# Editing a minibinder against a Bacillales N-acetyltransferase domain protein

The target is an N-acetyltransferase domain-containing protein from Bacillales, possibly one domain of a longer chain. The site consists mainly of its C-terminal strand and a neighbouring strand, with nearby helix and loop residues. Every structure and binding outcome here comes from computation, not experiment.

Target sequence: MVWQEKSLQPVEDLTLRQAEVDDLDMRIRLSVEAFGMSREDAQSMERSFEKEGNTNMLMIDVNGQTVGKIRVSQKDGQAWIYGFSILPEHQGKGIGRNVLRRVIKDQSSVGHSVHLEVETKNDHALGLYKAVGFQIVHSQDYYLYRL

Starting binder, 92 residues: MLELLRSSVTASIDGEPLRYRRILIAILAEDREALERAKRNAERVVREALRRRGEPDQPLRITFSGPEAVNVQFPLADPFSAQVRVRLGERR

In silico complex, binder last:
């Protein structure tokens, strides 16, 4: 994902659809190619989600082609975004911004707040989230302590 | 030795304006005696992490959840949560 997305453009035929069992290979590919995970780690992670069920995993289709995924987990009036990824060859075209706005609109219509976690050094993701209206509300530091 | 692994933020739209800061600490213990020592010393480890962040010294509430986690909450107007995880090492 580039540090600055292009200015907002209409995205043709953008659909968020429920993930199905046949999407497993694409979800693994997205974790490898978009997040840089090892294939072994990506397989383990995606099979873990499959055991929980796929009711909160959405595939991102543009012009009938699956190009990304986003997991939206809902609990207690809150929607949490996880694993948001778009194939590298489809980044920088405004898809990410349009997906986020769609999710925000859908969740707002049922009264849910929308939340995500992002590393502080990921400047371009932070820029994208702020541009669509996210505000920072918490911070976390993770330590390892060796005795 | 305390090592910072990563830092992140939570961002929200239409969320409640409750602000807190969280420290998550994994303590790797080589054996059961080290594990019990780590649990007894958890406050000292959390305070060292706070000092490294430049946070003021303040009252702490430390809790353990399961064998791997300690939640620490600050009771005042600037809530702060620390989770300390203690794991037995590979030697069993």
């Amino acid at each position: 994902m580039v540090w600055q997305e292009k200015s907002l453009q209409p995205v043709e035929d953008l659909t968020l659809r429920q993930a199905e069992v046949d999407d497993l290979d694409m979800r693994i590919r997205l974790s490898v190619e978009a997040f840089g995970m090892s294939r072994e780690d990506a397989q383990s992670m995606e099979r873990s989600f499959e055991k929980e069920g796929n009711t909160n995993m959405l595939m991102i289709d543009v012009n009938g082609q699956t190009v990304g995924k986003i997991r939206v987990s809902q609990k207690d009036g809150q929607a949490w975004i996880y694993g948001f990824s778009i194939l590298p060859e489809h980044q920088g075209k405004g898809i990410g911004r349009n997906v986020l706005r769609r999710v925000i609109k859908d969740q707002s219509s049922v009264g849910h707040s929308v939340h995500l976690e992002v590393e502080t050094k990921n400047d371009h993701a932070l820029g994208l989230y702020k541009a669509v209206g996210f505000q920072i509300v918490h911070s976390q530091d993770y330590y390892l302590y060796r005795l | 030795m305390l090592e910072l692994l990563r830092s992140s933020v939570t961002a929200s739209i239409d969320g409640e304006p409750l602000r807190y800061r969280r420290i998550l600490i994994a303590i790797l213990a080589e054996d059961r005696e080290a594990l019990e020592r780590a649990k007894r010393n958890a406050e000292r480890v959390v305070r060292e992490a706070l000092r490294r962040r430049g946070e003021p010294d303040q009252p702490l509430r430390i809790t353990f959840s399961g064998p791997e986690a300690v939640n620490v909450q600050f009771p005042l107007a600037d809530p702060f949560s620390a989770q300390v995880r203690v794991r037995l090492g590979e030697r069993r």

The binder's first two strands flank the target's C-terminal strand, pairing with it through backbone hydrogen bonds. Residues numbered above 100 belong to the target, as does W80; all others, including every edited position, belong to the binder. The starting design is the first lead.

## Mutant 1

The edits are L to M at position 2 and T to Y at position 10. L2 rests on target Y143 and Y145. T10 touches W80, V137 and H138 and hydrogen-bonds to Q140.

Put simply, the pair is predicted to leave the binder sticking about as tightly as before, and the current lead stays. M2 keeps the same partners, while Y10 trades the Q140 hydrogen bond for one to E117, perhaps an even exchange.

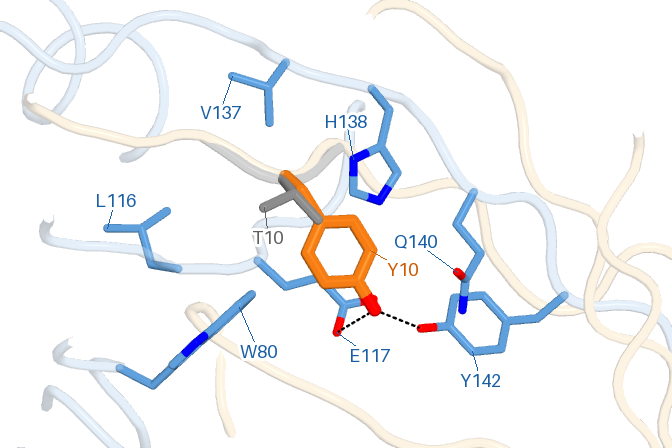
T to Y at position 10 near target W80, E117 and Q140, with the old side chain gray, the new one orange and target residues blue. These views use one predicted model apiece and draw its polar contacts as dashes; the description keeps to bonds found in a majority of the models.

## Mutant 2

The edits are R to E at position 22 and L to I at position 28, both in the second strand. R22 lies against target Q140 and pairs with the S139 and D141 backbone. L28 pairs with Y145.

Flag on this pair: a large predicted affinity gain, making it the current lead. Both keep their backbone bonds. E22 now touches H138, a plausible partner for a carboxylate, and I28 adds contact with L144 and R146. Isoleucine's preference for strands may also help, though neither edit is isolated.

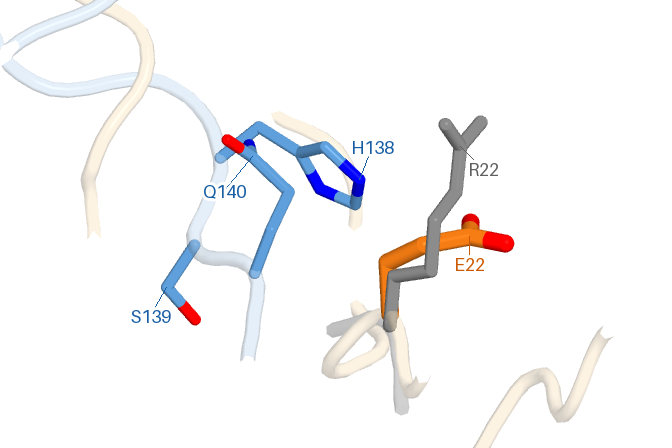
R to E at position 22, with target H138, S139 and Q140.

## Mutant 3

The edits are S to A at position 8, L to M at 18, R to Y at 21 and E to Q at 30. S8 hydrogen-bonds to target E117 and Q140, and L18 bonds to the V137 backbone and touches H138. R21 grazes S139, and E30 grazes L147.

Comment attached to these edits: they seem to hurt predicted binding badly, and are dropped. A8 has no hydroxyl for the side-chain hydrogen bonds, and M18 loses its backbone bond. These losses probably outweigh Y21 settling against S139.

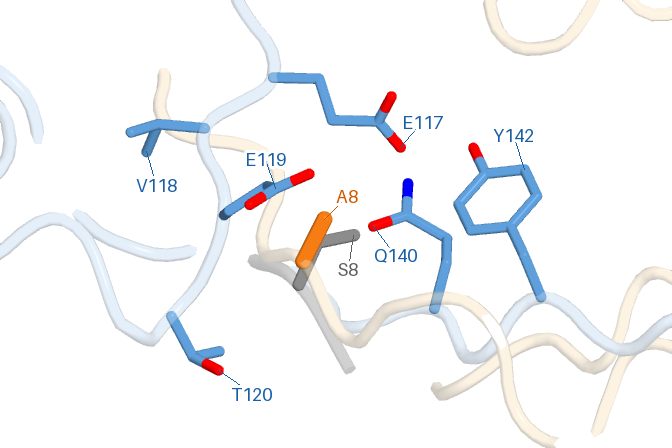
S to A at position 8, with target E117, E119 and Q140.

## Mutant 4

The edits are A to V at position 42, in the first helix, and R to Y at position 85, in the fourth strand. Neither old residue touches the target steadily.

As a variant of the current lead, this is a weaker predicted binder and is set aside. The new residues make no steady contact either, but the pose shifts, and binder A11, S12 and I13 lose interactions with L116, H115 and V114. The effect is presumably indirect.

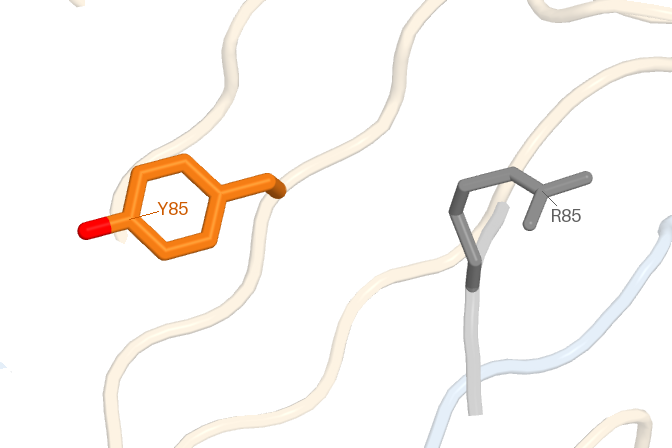
R to Y at position 85, with the old binder laid onto the new pose and no target residue near enough to draw.

## Mutant 5

The edits are A to L at position 11 and A to L at position 42. A11, in the first strand, touches target L116 and F134, while A42 has no steady partner.

Put simply, the pair makes the modelled binder stick more tightly, and it becomes the current lead. L11 extends to V118, Y129, Q135 and I136, apparently filling a largely hydrophobic pocket. L42 reaches Y145, which valine in mutant 4 does not. Either or both may supply the gain.

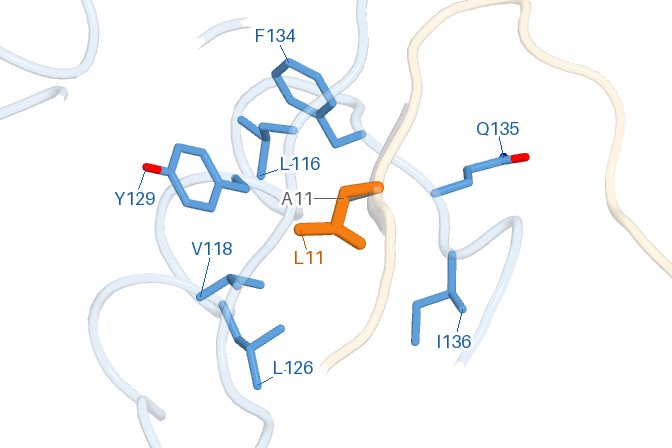
A to L at position 11, with target L116, V118, Y129, F134 and I136.

## Mutant 6

The edits are L to Y at position 2, R to H at 6, P to L at 17 and A to L at 34. L2 contacts target Y143 and Y145, R6 lies along E119 and Y142, P17 touches V137, and A34 skims L147.

Flag on this set: a large predicted affinity loss, so the current lead stands. No reliable bound arrangement emerges, leaving no contacts to explain it. Histidine's shorter reach and weaker charge beside acidic E119 are one possibility.

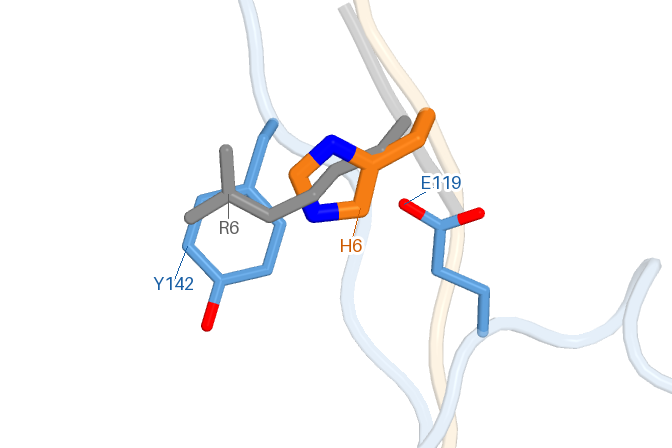
R to H at position 6, with target E119 and Y142.

## Mutant 7

The edits are S to V at position 7, I to T at 13, L to W at 24 and R to V at 53. S7 hydrogen-bonds to target T120 and D141. I13 sits against I104, G133 and F134, and L24 against Y142. R53 forms a salt bridge with D141 and a hydrogen bond with Y143.

Comment attached to these edits: they seem very harmful to predicted binding, and none is kept. The binder's placement becomes uncertain. Neither valine can serve as a polar partner for D141, which may contribute, as may tryptophan's bulk.

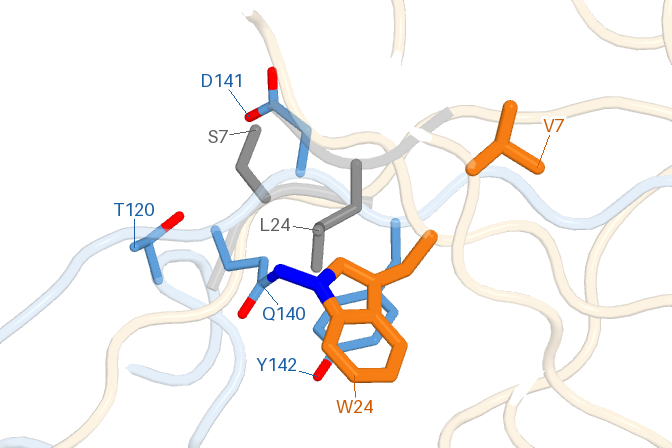
L to W at position 24 and S to V at position 7, with target T120, D141 and Y142.

## Mutant 8

The edits are I to A at position 13 and L to R at position 18, both in the loop between the paired strands. I13 contacts target I104, G133 and F134. L18 touches H138 and bonds to the V137 backbone.

This variant is predicted to bind about as well as the current lead, which stays. A13 still reaches I104 and F134, and R18 preserves leucine's interactions. Neither position seems to require a large hydrophobic side chain.

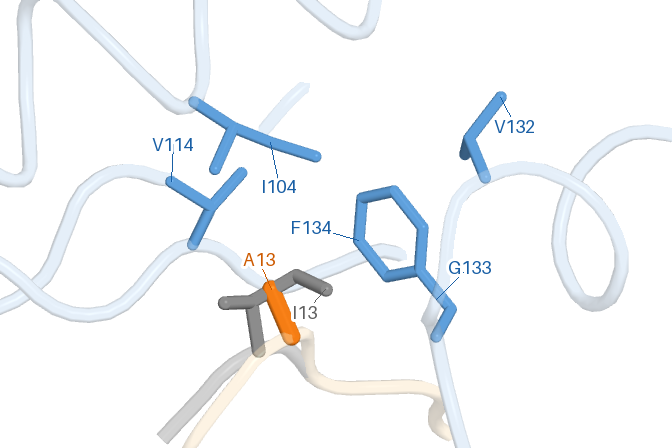
I to A at position 13, with target I104, G133 and F134.

## Mutant 9

The edits are R to M at position 6 and S to W at position 7. R6 contacts target E119 and Y142, and S7 hydrogen-bonds to T120 and D141.

Put simply, the pair is expected to make the binder stick far less tightly, and is discarded. The complex cannot be modelled with confidence. Methionine removes the positive charge near E119, and tryptophan replaces a small hydroxyl with a large ring system; either could disturb strand pairing.

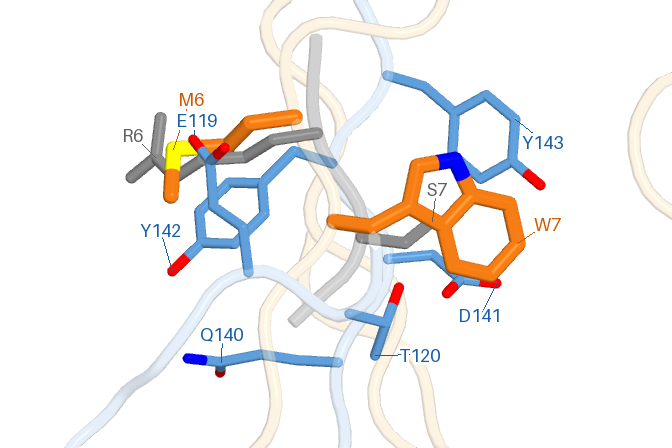
S to W at position 7 and R to M at position 6, with target E119, T120, D141 and Y142.

## Mutant 10

The edits are L to R at position 4, L to Q at 5, S to E at 8 and A to L at 38. L4 touches target D141 and Y143, L5 spans Y142 to L144, S8 hydrogen-bonds to E117 and Q140, and A38 contacts Y145 and L147.

Flag on this set: a steep drop in predicted affinity, leaving the current lead in place. E8 loses serine's side-chain hydrogen bonds and brings negative charge close to E117 and E119, so repulsion is a likely contributor. Q5 keeps its partners, but R4 loses D141 and L38 loses Y145.

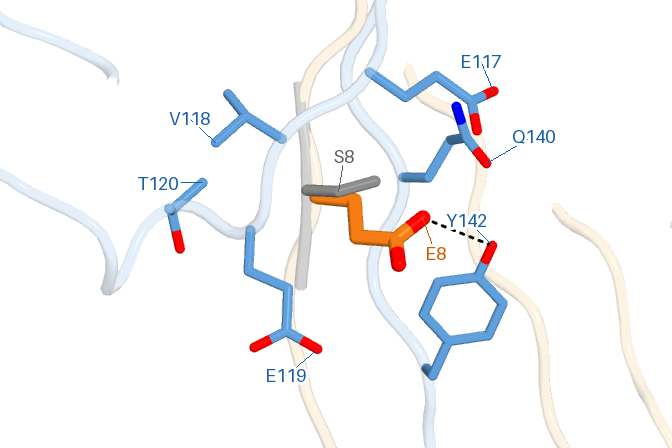
S to E at position 8, with target E117, E119 and Q140.

## Mutant 11

The edits are R to H at position 6 and I to L at position 28. R6 lies against target E119 and Y142. I28 touches L144 and pairs with the Y145 and L147 backbone.

Comment attached to this pair: it seems to weaken predicted binding greatly, and is not retained. Again the binder finds no dependable position. The starting design docks with L28, whereas mutants 6, 9 and 11 all replace R6 and lose a clear pose. Suspicion therefore falls on position 6, though it is never edited alone.

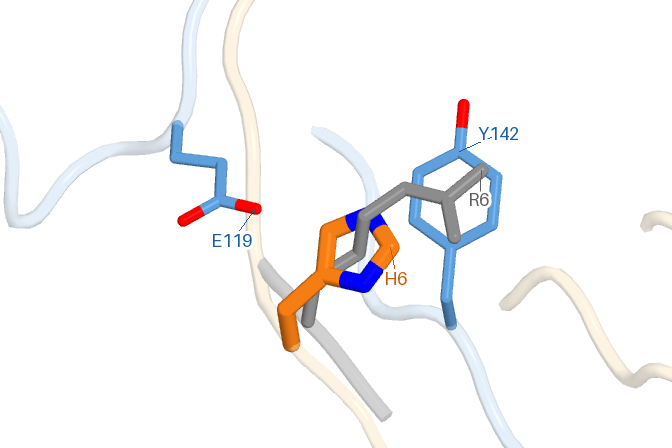
R to H at position 6, beside target E119 and Y142.

## Mutant 12

The edits are S to D at position 12, I to V at 25, L to F at 42 and V to A at 45. S12 hydrogen-bonds to target H115 and the V114 backbone. L42 and V45 rest on Y145, while I25 brushes Y143 and Y145.

As a variant of the current lead, this is a much weaker predicted binder and goes no further. With its placement unresolved, the cause is unclear. Aspartate cannot donate hydrogen bonds as serine does, and the other edits may spoil the fit around Y145.

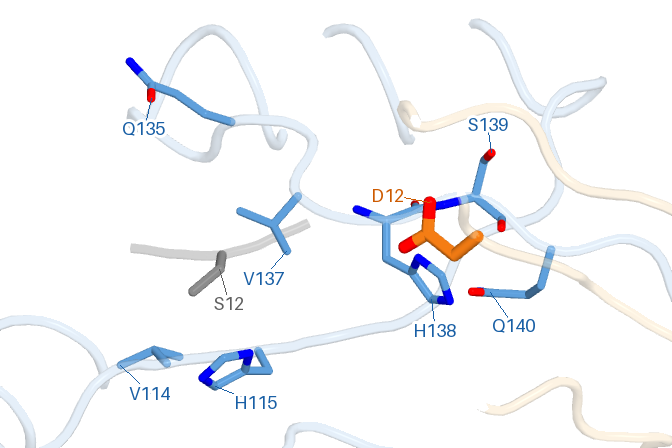
S to D at position 12, with the variant laid onto the earlier design's pose, near target V114, H115 and V137.

## Mutant 13

The edits are I to P at position 13, E to R at 16, L to R at 18 and P to G at 75. I13 contacts target I104, G133 and F134, E16 grazes V137, and L18 engages V137 and H138. P75 has no steady target contact.

Put simply, these edits are predicted to tighten binding, and the mutant becomes the current lead. P13 nestles against I104, V114 and F134. It loses its backbone bond to V114, but binder D14 gains a hydrogen bond there. Contacts at the other edited positions are essentially unchanged. Proline may favourably stiffen the loop, although the credit cannot be assigned.

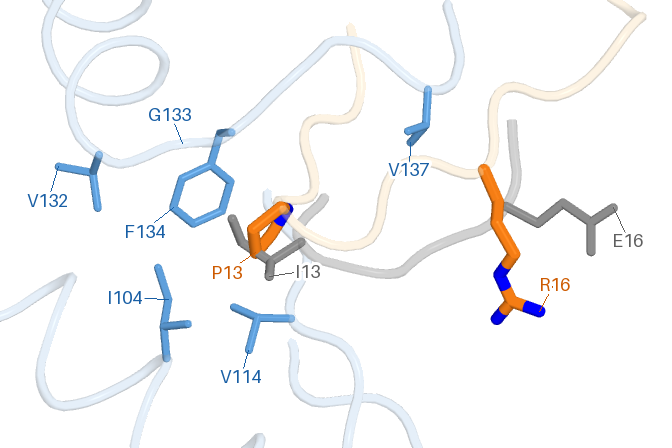
I to P at position 13 and E to R at position 16, with target I104, V114, F134 and V137.

## Mutant 14

The edits are E to D at position 30 and R to L at position 53. E30 only skims target L147, while R53 makes a salt bridge with D141 and a hydrogen bond with Y143.

Flag on this pair: a predicted affinity loss, so the current lead holds. L53 gives up both polar interactions and merely brushes Y143. That seems a likelier cause than D30 losing a marginal contact.

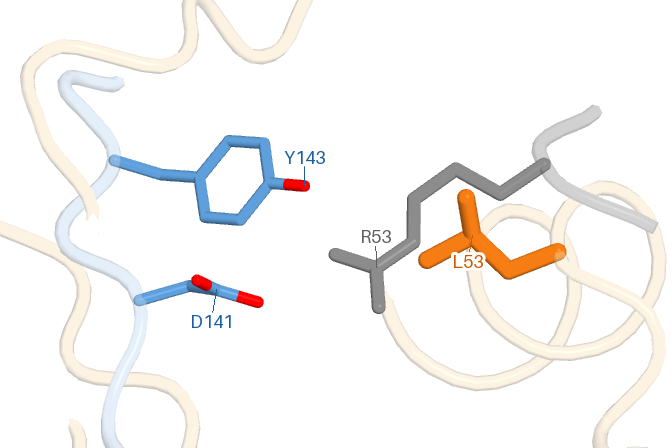
R to L at position 53, with target D141 and Y143.

## Mutant 15

The edits are L to I at position 5, S to Y at 7, I to E at 28 and R to I at 53. L5 spans target Y142 to L144, S7 and R53 both bond to D141, and I28 pairs with Y145 and L147.

Comment attached to these edits: they seem to hurt computed binding severely, and are left behind. Y7 adds surface contact and E28 forms a salt bridge with R146, but I5 loses Y143 and E28 loses the L147 backbone bond. As with the edits in mutant 7, D141 is deprived of both side-chain partners, probably at considerable cost.

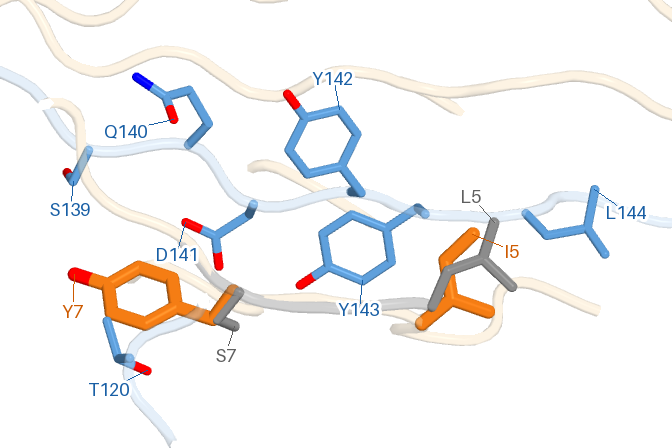
S to Y at position 7 and L to I at position 5, with target T120, D141, Y142 and Y143.

## Mutant 16

The edits are L to F at position 5, Y to D at 20, A to V at 29 and F to W at 74. L5 spans target Y142 to L144, Y20 lies against H138 and hydrogen-bonds to it, A29 touches L147, and F74 touches Y142.

This variant is a weaker predicted binder than the current lead and is not adopted. W74 extends to Y143 and L144 and V29 keeps L147, but F5 loses Y143. D20 nearly leaves H138, and binder E22 loses its hydrogen bond to that histidine. Loosening around H138 may explain the decline.

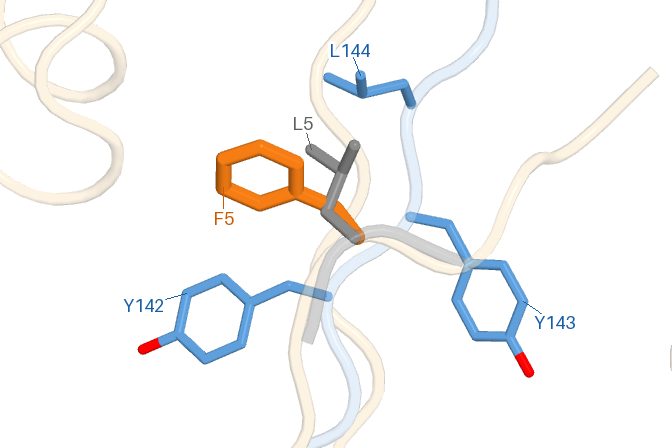
L to F at position 5, with target Y142, Y143 and L144.

## What this target wants

Mutant 13 is the best design overall. It accumulates the edits of mutants 2, 5 and 13, and is predicted to bind far better than the start, with a confidently modelled interface.

Final sequence: MLELLRSSVTLSPDGRPRRYREILIAIIAEDREALERAKRNLERVVREALRRRGEPDQPLRITFSGPEAVNVQFGLADPFSAQVRVRLGERR

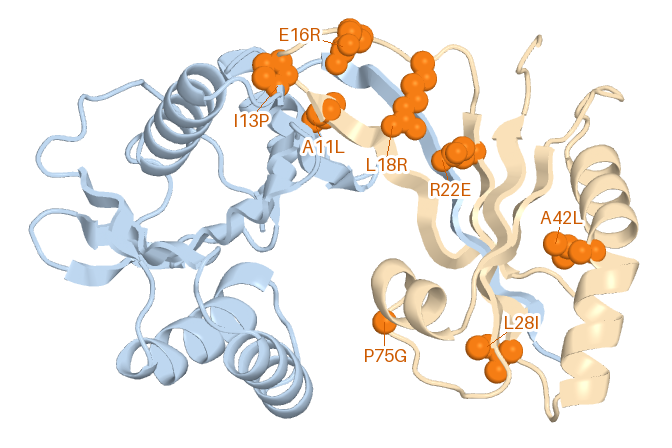
The whole final complex, with the target pale blue, the binder pale orange and side chains that differ from the start as orange spheres.

The predictions favor backbone pairing on both sides of the target's C-terminal strand, carried by binder positions 3 to 12 and 22 to 28. Among hydrophobic side chains, they favor leucine at 11 in the pocket around target L116, Y129 and F134, leucine at 42 against Y145, and isoleucine at 28. Glutamate at 22 and tyrosine at 20 suit H138. The loop looks more tolerant, accepting alanine or proline at 13 and arginine at 18.

The target's acidic residues appear to want polar partners: arginine at 6 beside E119, serine at 8 for E117, and serine at 7 with arginine at 53 for D141. The predictions disfavor negative charge at 8, bulky or nonpolar replacements at 7, and loss of either arginine, even when new contacts form elsewhere. Because every mutant combines edits, these preferences for individual positions remain inferences.